Designing a nanobody against a DUF3219 domain-containing protein

Target, a DUF3219 domain-containing protein from Bacillaceae: MKQNLFINDFKIEAEQIMHQFVEKDGRKVNKLTIDFIVSHEDYHDVTTLLYKNNFDVKVPDSNLSFQAKISNYATSITNLYEENSKGTFHLELQEM

Starting nanobody, numbered sequentially along its chain: QVQLQESGGGLVQAGGSLRLSCAASGSIDSRSIMTWYRQAPGKQREWVATMFFDIGAIYASSVEGRFTLSRDNAKNTVYLQMNSLKPEDTAVYYCNLLQDFREYWGQGTQVTVSS

A model of the two together, with the target as the first chain:
């Protein structure tokens, strides 16, 4: 089931969202692991967003709101032979 | 279709510098994404830095301020300038190109930083 989140008010329909708490300097901080699909049409908007690397993150269904940076980033492409090739973005965001 | 070749790795003392190159066999589109990853033995592949060709670059916190991405479009090459190297930077460095929703990988270049 897809879930919605917002990064700097940009809406993302994530394929998966995993939330956990991690320790940073003796504090418990939020970390989100997010997989989402990016179409050719959204590519520039998504890359422009990621370049900022300082995010106001909101997950309404989980009542989460925090400031974050990218702690891990990866992409992958599946099905090069299909008409509707899409990229999967794997993004890990950690509270600042 | 596109082949990537990393080069510039080697053995360097801590505090030293190296410049890695990732050369593509064809033109790199302005909407492409070039990413450097690294992998040390027994560890998971780690994100190092990403260049969004029409926007700019972002860096992992562990290398920010020490590593810099640049490019030479005439040579279809992206460079990773690595300064103030530390033993923990020791790894095989891989370049990855995402272009036209296709993903290409280089074979890797070894970087070894001695203390």
């Amino acid at each position: 089931m897809k879930q919605n989140l917002f990064i700097n008010d940009f809406k993302i329909e994530a394929e998966q969202i995993m939330h956990q708490f991690v320790e940073k300097d003796g504090r418990k901080v939020n970390k989100l692991t997010i997989d989402f699909i990016v179409s050719h049409e959204d590519y520039h908007d998504v890359t422009t967003l990621l370049y900022k690397n300082n995010f106001d993150v909101k997950v309404p269904d989980s009542n989460l709101s925090f400031q974050a940076k990218i702690s891990n980033y990866a992409t992958s492409i599946t099905n090069l032979y299909e008409e509707n090739s899409k990229g999967t973005f794997h993004l890990e965001l950690q509270e600042m | 279709q596109v082949q990537l070749q990393e080069s510039g790795g080697g053995l360097v003392q801590a505090g030293g510098s190296l410049r890695l190159s990732c050369a593509a066999s064809g033109s790199i589109d302005s909407r492409s994404i070039m990413t450097w990853y690294r992998q040390a033995p027994g560890k998971q592949r780690e994100w190092v830095a990403t260049m969004f060709f029409d926007i700019g670059a972002i860096y992992a916190s562990s290398v920010e301020g020490r590593f810099t991405l640049s490019r030479d479009n005439a040579k279809n090459t992206v460079y990773l300038q690595m300064n103030s190297l530390k033993p923990e930077d020791t790894a095989v460095y891989y370049c990855n190109l995402l272009q036209d929703f296709r993903e290409y990988w280089g074979q890797g270049t070894q970087v070894t930083v001695s203390s």

All structures and outcomes here are computed, not measured, with each replacement judged from a predicted interface.

1. What happens with leucine in place of the nanobody's Gly56 and proline in place of its Phe101? Result: The variant is a far poorer predicted binder than the starting design. Gly56 only grazes target Tyr51, but Phe101 lies against a broad patch including target His40, Tyr43 and Ile77. Losing that ring could matter, although the variant cannot be placed reliably and neither replacement can be singled out.

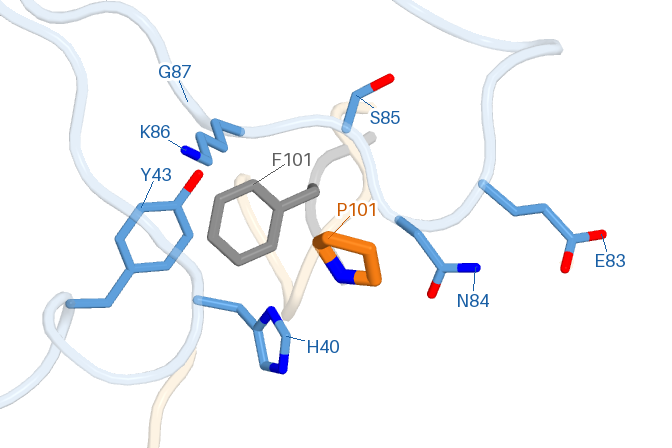
Proline in place of binder Phe101, with the old side chain gray, the new one orange, and target residues including His40, Tyr43 and Lys86 blue. These views use one predicted model apiece and draw its polar contacts as dashes; the text counts only contacts that most of the models share.

2. How does the binder fare with aspartate in place of Thr50 and glutamine in place of Leu98? Result: The pair is predicted to be severely damaging. Originally, Thr50 rests on target Tyr73, and Leu98 on target Tyr43, Thr75 and Ile77. More polar side chains may suit these largely hydrophobic surfaces badly, but no dependable model of the complex emerges.

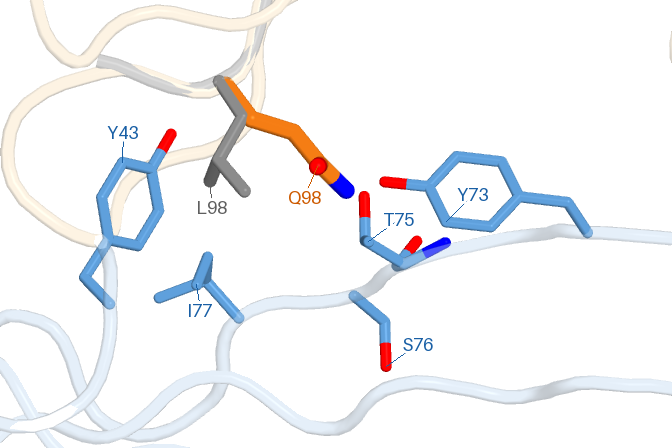
Glutamine in place of binder Leu98, overlaid on the earlier pose beside target Tyr43, Thr75 and Ile77.

3. What does phenylalanine in place of binder Glu103 do? Result: It gives a poorer predicted binder than the start. The ring settles against target Thr75 and Ser76, which glutamate only brushes. Elsewhere, binder Tyr37 loses target Ala74, and binder Phe52 trades target Leu50 for Tyr73, so the local gain may come at a wider cost.

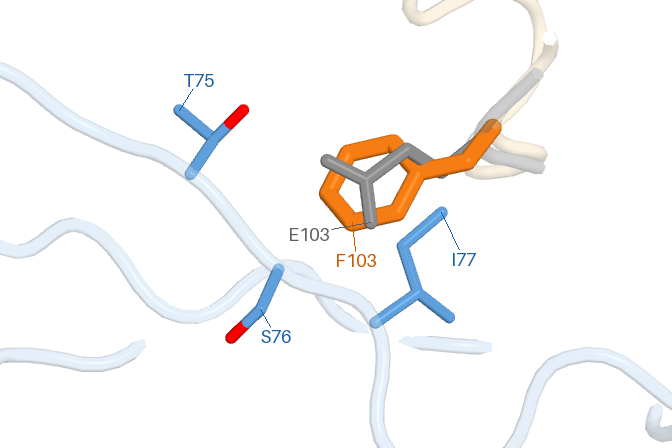
Phenylalanine in place of binder Glu103, beside target Thr75, Ser76 and Ile77.

4. What if the binder has threonine in place of Ser32 and leucine in place of Phe52? Result: Together they are predicted to be damaging. Position 32 has little contact either way. Leu52 keeps target Thr47 and Tyr51 but misses target Leu50, suggesting that a smaller side chain covers this helix less well, though its effect is not isolated.

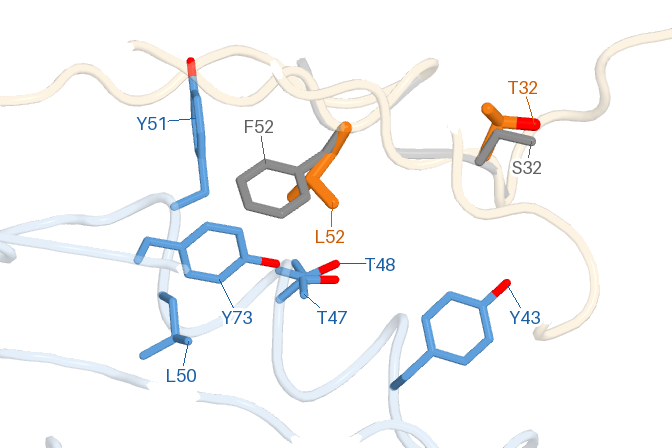
Threonine in place of binder Ser32 and leucine in place of Phe52, with target Tyr43, Thr47, Leu50 and Tyr51.

5. How does glutamine in place of binder Thr50 compare with the start? Result: This is a much poorer predicted binder. Threonine sits against target Tyr73, whereas the variant finds no reliable docking position. A longer polar side chain may be hard to bury beside that ring.

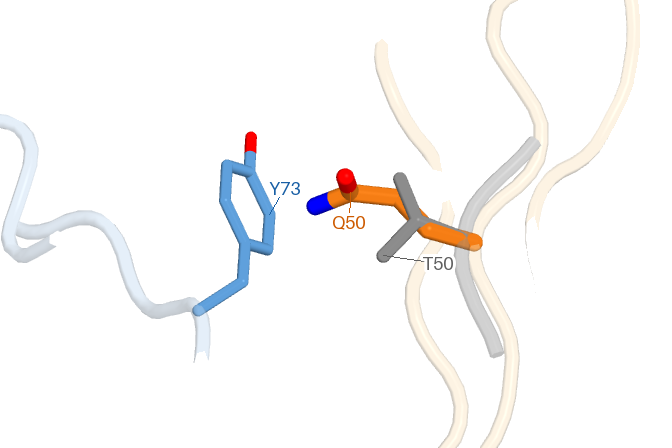
Glutamine in place of binder Thr50, overlaid on the earlier pose beside target Tyr73.

6. What follows from lysine in place of binder Ser32? Result: The replacement is predicted to be advantageous, and Lys32 is carried forward in the best design so far. Serine skims target Tyr43 and lysine has no lasting contact, so the benefit seems indirect. Neighboring binder Arg31 gains hydrogen bonds to target His44 and Thr48, perhaps outweighing the packing lost at target Thr47 and Tyr73.

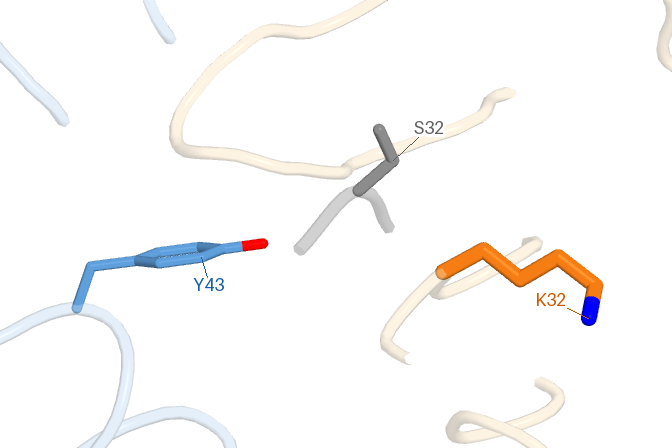
Lysine in place of binder Ser32, with target Tyr43.

7. What about glutamine in place of binder Arg31, with asparagine in place of Glu103? Result: The variant is a far poorer predicted binder than the best design so far. Arg31 hydrogen-bonds to target His44, Thr47 and Thr48, while glutamine merely grazes target Tyr43. Asn103 retains a bond to target Thr75 but loses those to Ile77 and Asn79. The nanobody also shifts, and either replacement could be responsible.

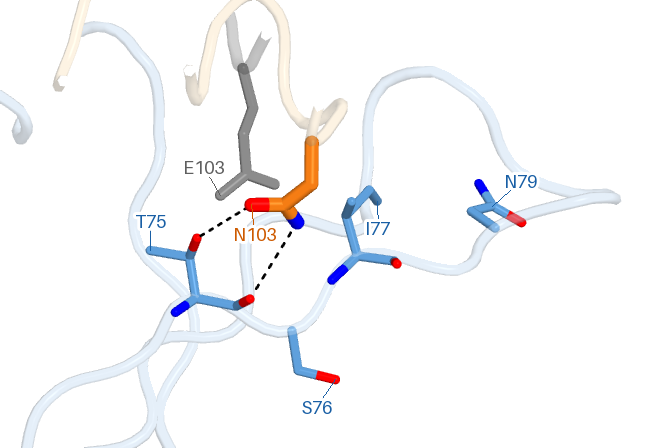
Asparagine in place of binder Glu103, with target Thr75, Ile77 and Asn79.

8. What is the effect of leucine in place of binder Arg102? Result: It is predicted to be strongly damaging. Contact at this position moves from target Asn79 to Tyr81. Hydrogen bonds from binder Arg31 to target Thr48 and from binder Glu103 to the target's Ile77 backbone disappear, which may explain the cost.

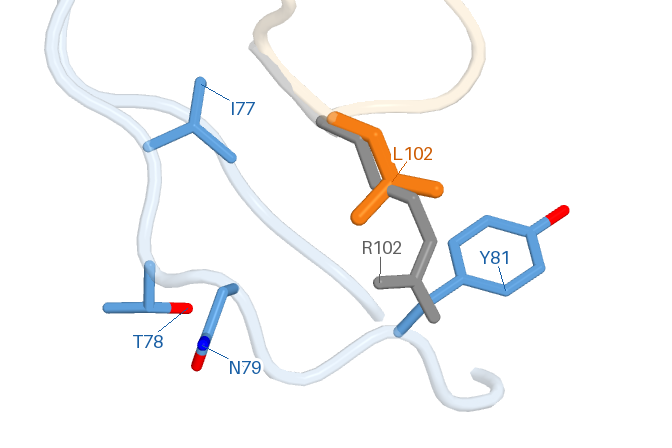
Leucine in place of binder Arg102, with the earlier binder overlaid on the new pose near target Asn79 and Tyr81.

9. How does tyrosine in place of binder Arg31 fare? Result: A much poorer predicted binder emerges. Tyrosine still leans on target His44 but makes none of arginine's hydrogen bonds to target His44, Thr47 and Thr48. Arginine's reach and its branched, hydrogen-donating tip probably supply what packing alone cannot.

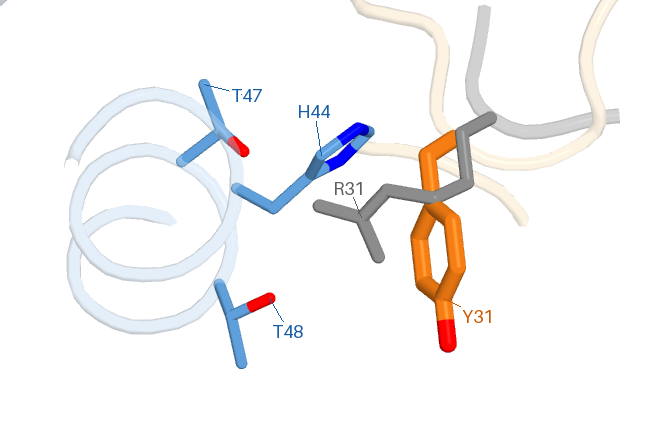
Tyrosine in place of binder Arg31, with target His44, Thr47 and Thr48.

10. What happens with glutamate in place of binder Arg102? Result: The charge reversal is predicted to be damaging. Packing against target Asn79 gives way to a glancing contact with Ile77, and binder Arg31 loses bonds to target His44 and Thr48. As with leucine here, the harm may come partly from disturbing Arg31.

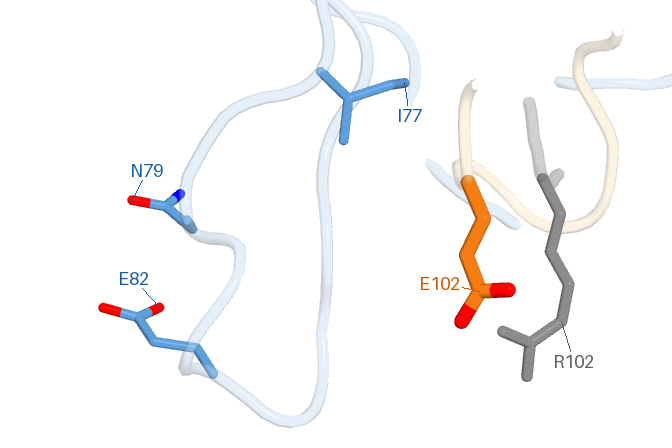
Glutamate in place of binder Arg102, with target Ile77, Asn79 and Glu82.

11. What if the binder carries leucine in place of both Phe52 and Ile55? Result: It is a far poorer predicted binder. Leu55 stays against target Tyr51 and adds a hydrogen bond to it through its own backbone, while Leu52 again loses target Leu50. That loss may contribute, but these modest changes do not readily explain so large a drop.

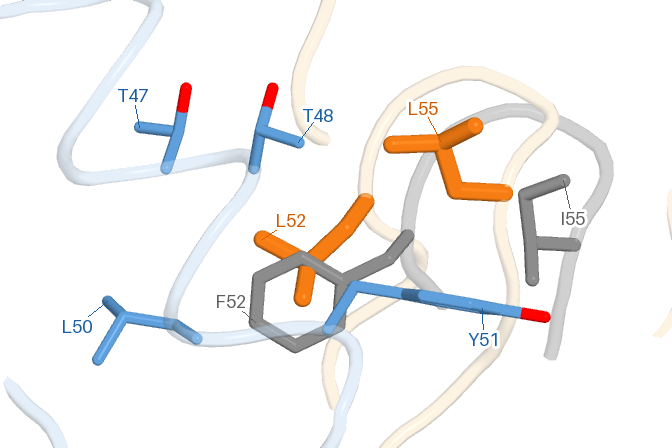
Leucine in place of binder Phe52 and Ile55, with target Thr47, Leu50 and Tyr51.

12. What comes of leucine in place of binder Thr50 and tryptophan in place of Phe52? Result: The variant is a better predicted binder, and both replacements join Lys32 in the best design so far. Leu50 rests against target Tyr73, which threonine scarcely reaches in the preceding design, and Trp52 preserves contact with target Leu50 and Tyr51. Fuller hydrophobic packing plausibly offsets a lost salt bridge between binder Glu64 and target Lys69, though the credit cannot be divided.

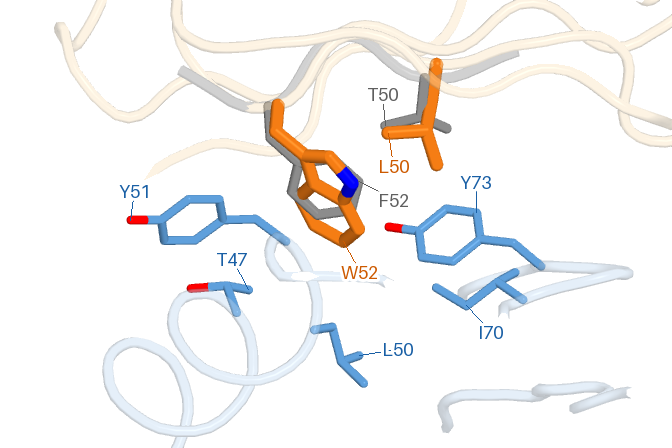
Leucine in place of binder Thr50 and tryptophan in place of Phe52, with target Leu50, Tyr51 and Tyr73.

13. What does asparagine in place of binder Asp100 do? Result: It is predicted to be tolerated, with no clear gain, and is not kept. Aspartate lightly touches target His40 and Tyr43, and asparagine only Tyr43, so this peripheral charge appears to matter little.

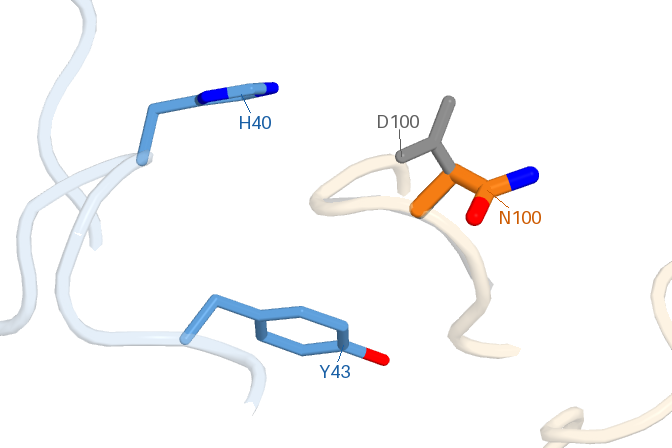
Asparagine in place of binder Asp100, with target His40 and Tyr43.

14. How does the binder respond to leucine in place of Ile33 and aspartate in place of Glu103? Result: The combination is predicted to be very damaging. Position 33 loses its packing against target Thr47. The shorter Asp103 still bonds to the target's Ile77 backbone but no longer to Thr75. Binder Arg31 also loses its bonds to the target helix, suggesting that conservative replacements can unsettle the surrounding fit.

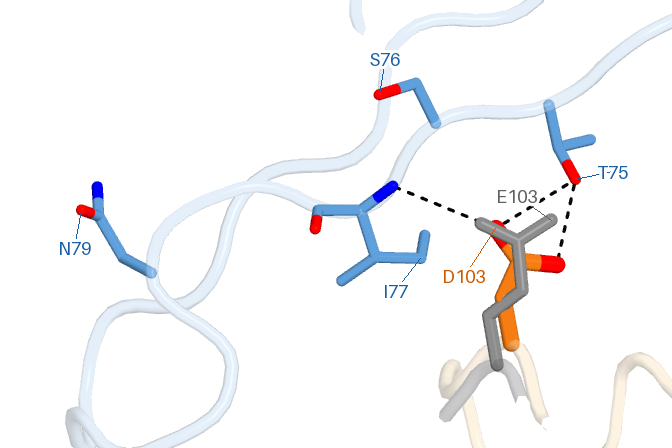
Aspartate in place of binder Glu103, with target Thr75, Ser76 and Ile77.

15. What about isoleucine in place of binder Leu98? Result: This variant is a much poorer predicted binder. Isoleucine keeps target Tyr43 and Ile77 and even adds Thr75, yet binder Arg31 loses its hold on target His44 and Thr47. Branching closer to the backbone may alter how the nanobody sits.

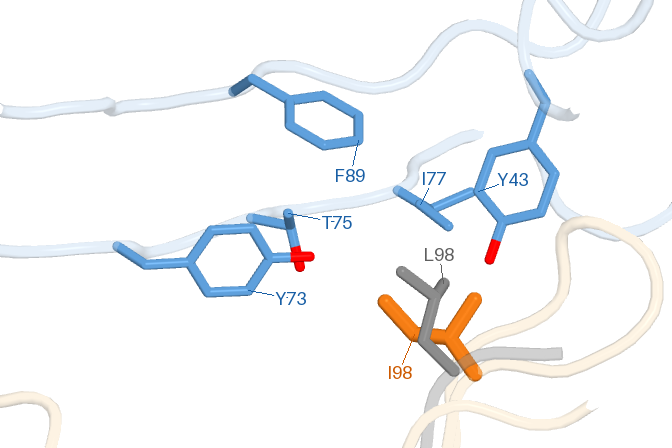
Isoleucine in place of binder Leu98, with target Tyr43, Thr75 and Ile77.

16. What follows from serine in place of binder Arg31 and tyrosine in place of Phe53? Result: These replacements are predicted to be severely damaging. Neither new residue keeps a persistent contact, so arginine's hydrogen bonds and phenylalanine's packing against target Thr47 and Tyr51 vanish together. Serine is probably too short to reach the helix, but either loss could contribute.

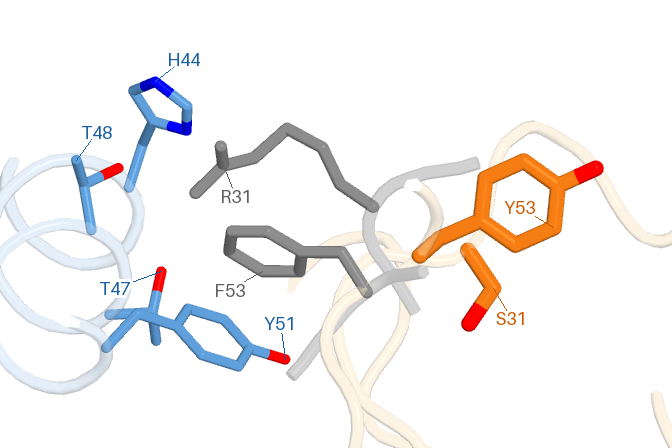
Serine in place of binder Arg31 and tyrosine in place of Phe53, with target His44, Thr47, Thr48 and Tyr51.

17. How does histidine in place of binder Phe53 compare? Result: It makes a poorer predicted binder than the best design so far. The smaller, more polar ring leaves target Thr47 and Tyr51, and binder Arg31 loses bonds to target His44 and Thr47. Phenylalanine may both cover the helix and help position that arginine.

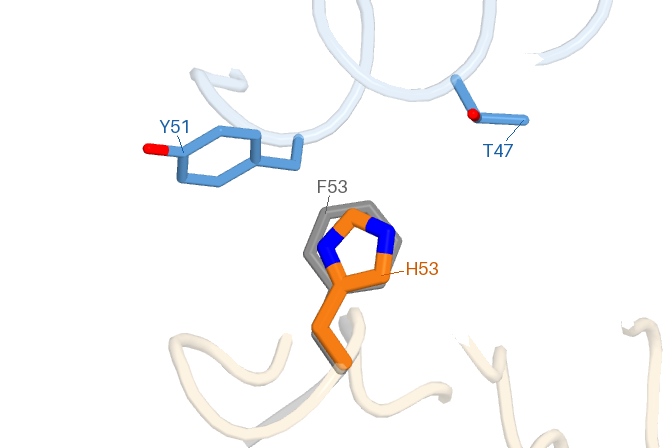
Histidine in place of binder Phe53, with target Thr47 and Tyr51.

18. What happens with aspartate in place of binder Leu98 and glutamine in place of Arg102? Result: The pair is predicted to be highly damaging. Asp98 stays against target Ile77 but exchanges packing for a hydrogen bond at target Tyr43, while position 102, previously free, meets target Leu80. Binder Arg31 loses its bonds to the helix. Burying a charge at position 98 is a plausible cause, though not an isolated one.

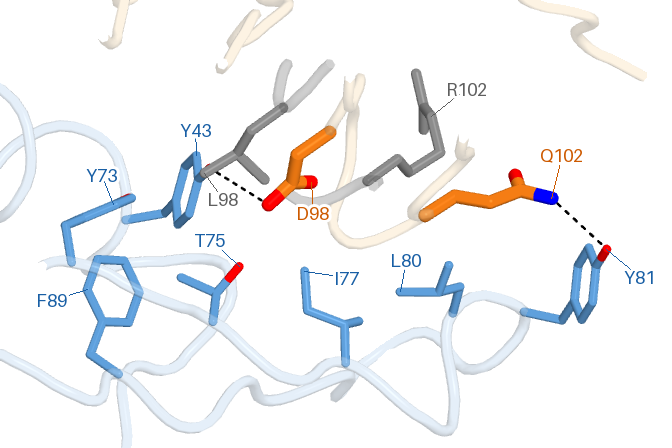
Aspartate in place of binder Leu98 and glutamine in place of Arg102, with target Tyr43, Ile77 and Leu80.

19. What if the binder has leucine in place of Phe101 and glutamate in place of Arg102? Result: It is a comparable predicted binder, and the best design so far stands. Leu101 retains target Ser39, His40 and Tyr43 while giving up the ring's other contacts, which may therefore be dispensable. Position 102 has no stable partner before or after, perhaps explaining why glutamate is accepted here despite its earlier cost.

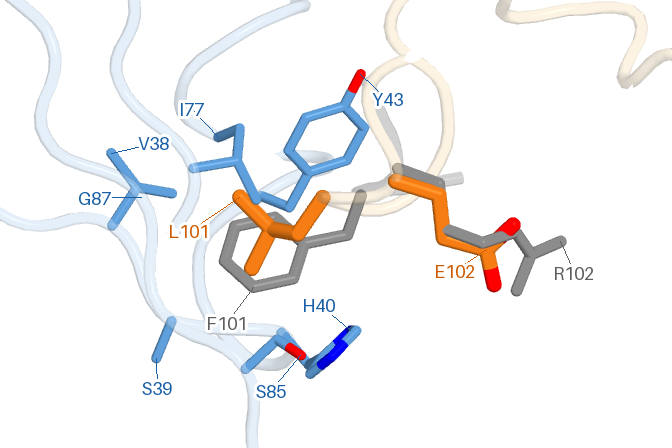
Leucine in place of binder Phe101 and glutamate in place of Arg102, with target Ser39, His40, Tyr43 and Ile77.

The best design overall is variant 12, with lysine in place of Ser32, leucine in place of Thr50 and tryptophan in place of Phe52. It is a far better predicted binder than the start, and its interface is modelled with moderate confidence.

Final sequence: QVQLQESGGGLVQAGGSLRLSCAASGSIDSRKIMTWYRQAPGKQREWVALMWFDIGAIYASSVEGRFTLSRDNAKNTVYLQMNSLKPEDTAVYYCNLLQDFREYWGQGTQVTVSS

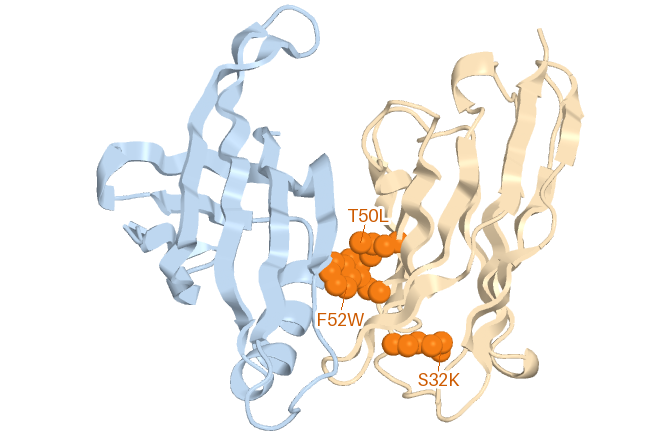
The final complex, with the target pale blue, the binder pale orange, and its changed side chains Lys32, Leu50 and Trp52 as orange spheres.

Against the target helix bearing His44, Thr47, Thr48, Leu50 and Tyr51, the predictions favor hydrogen bonds alongside aromatic packing. On the binder, this means arginine at 31, a large aromatic ring at 52 and phenylalanine at 53, with Ile33 and Ile55 adding contact. Lysine at 32 appears to help indirectly.

Around target Tyr73, they favor hydrophobic cover from binder Trp47 and Leu50, the latter tested only together with Trp52. Binder position 98 does best with leucine against target Tyr43 and Ile77, and position 103 with glutamate bonding to target Thr75 and the Ile77 backbone. Binder position 101 suits a hydrophobic side chain beside target His40 and Tyr43, either phenylalanine or, in the pairing tried, leucine.

The predictions argue against glutamine at binder position 50, isoleucine at 98 and phenylalanine at 103. With less certainty, because the replacements come in pairs, they also disfavor aspartate at 50, leucine at 52, polar residues at 98 and proline at 101. Position 100 accepts asparagine, while tolerance at 102 depends on context. Many poorer predicted binders lose hydrogen bonds from Arg31 even when the replacement lies in another loop, so judge any new contact by what happens across the whole interface.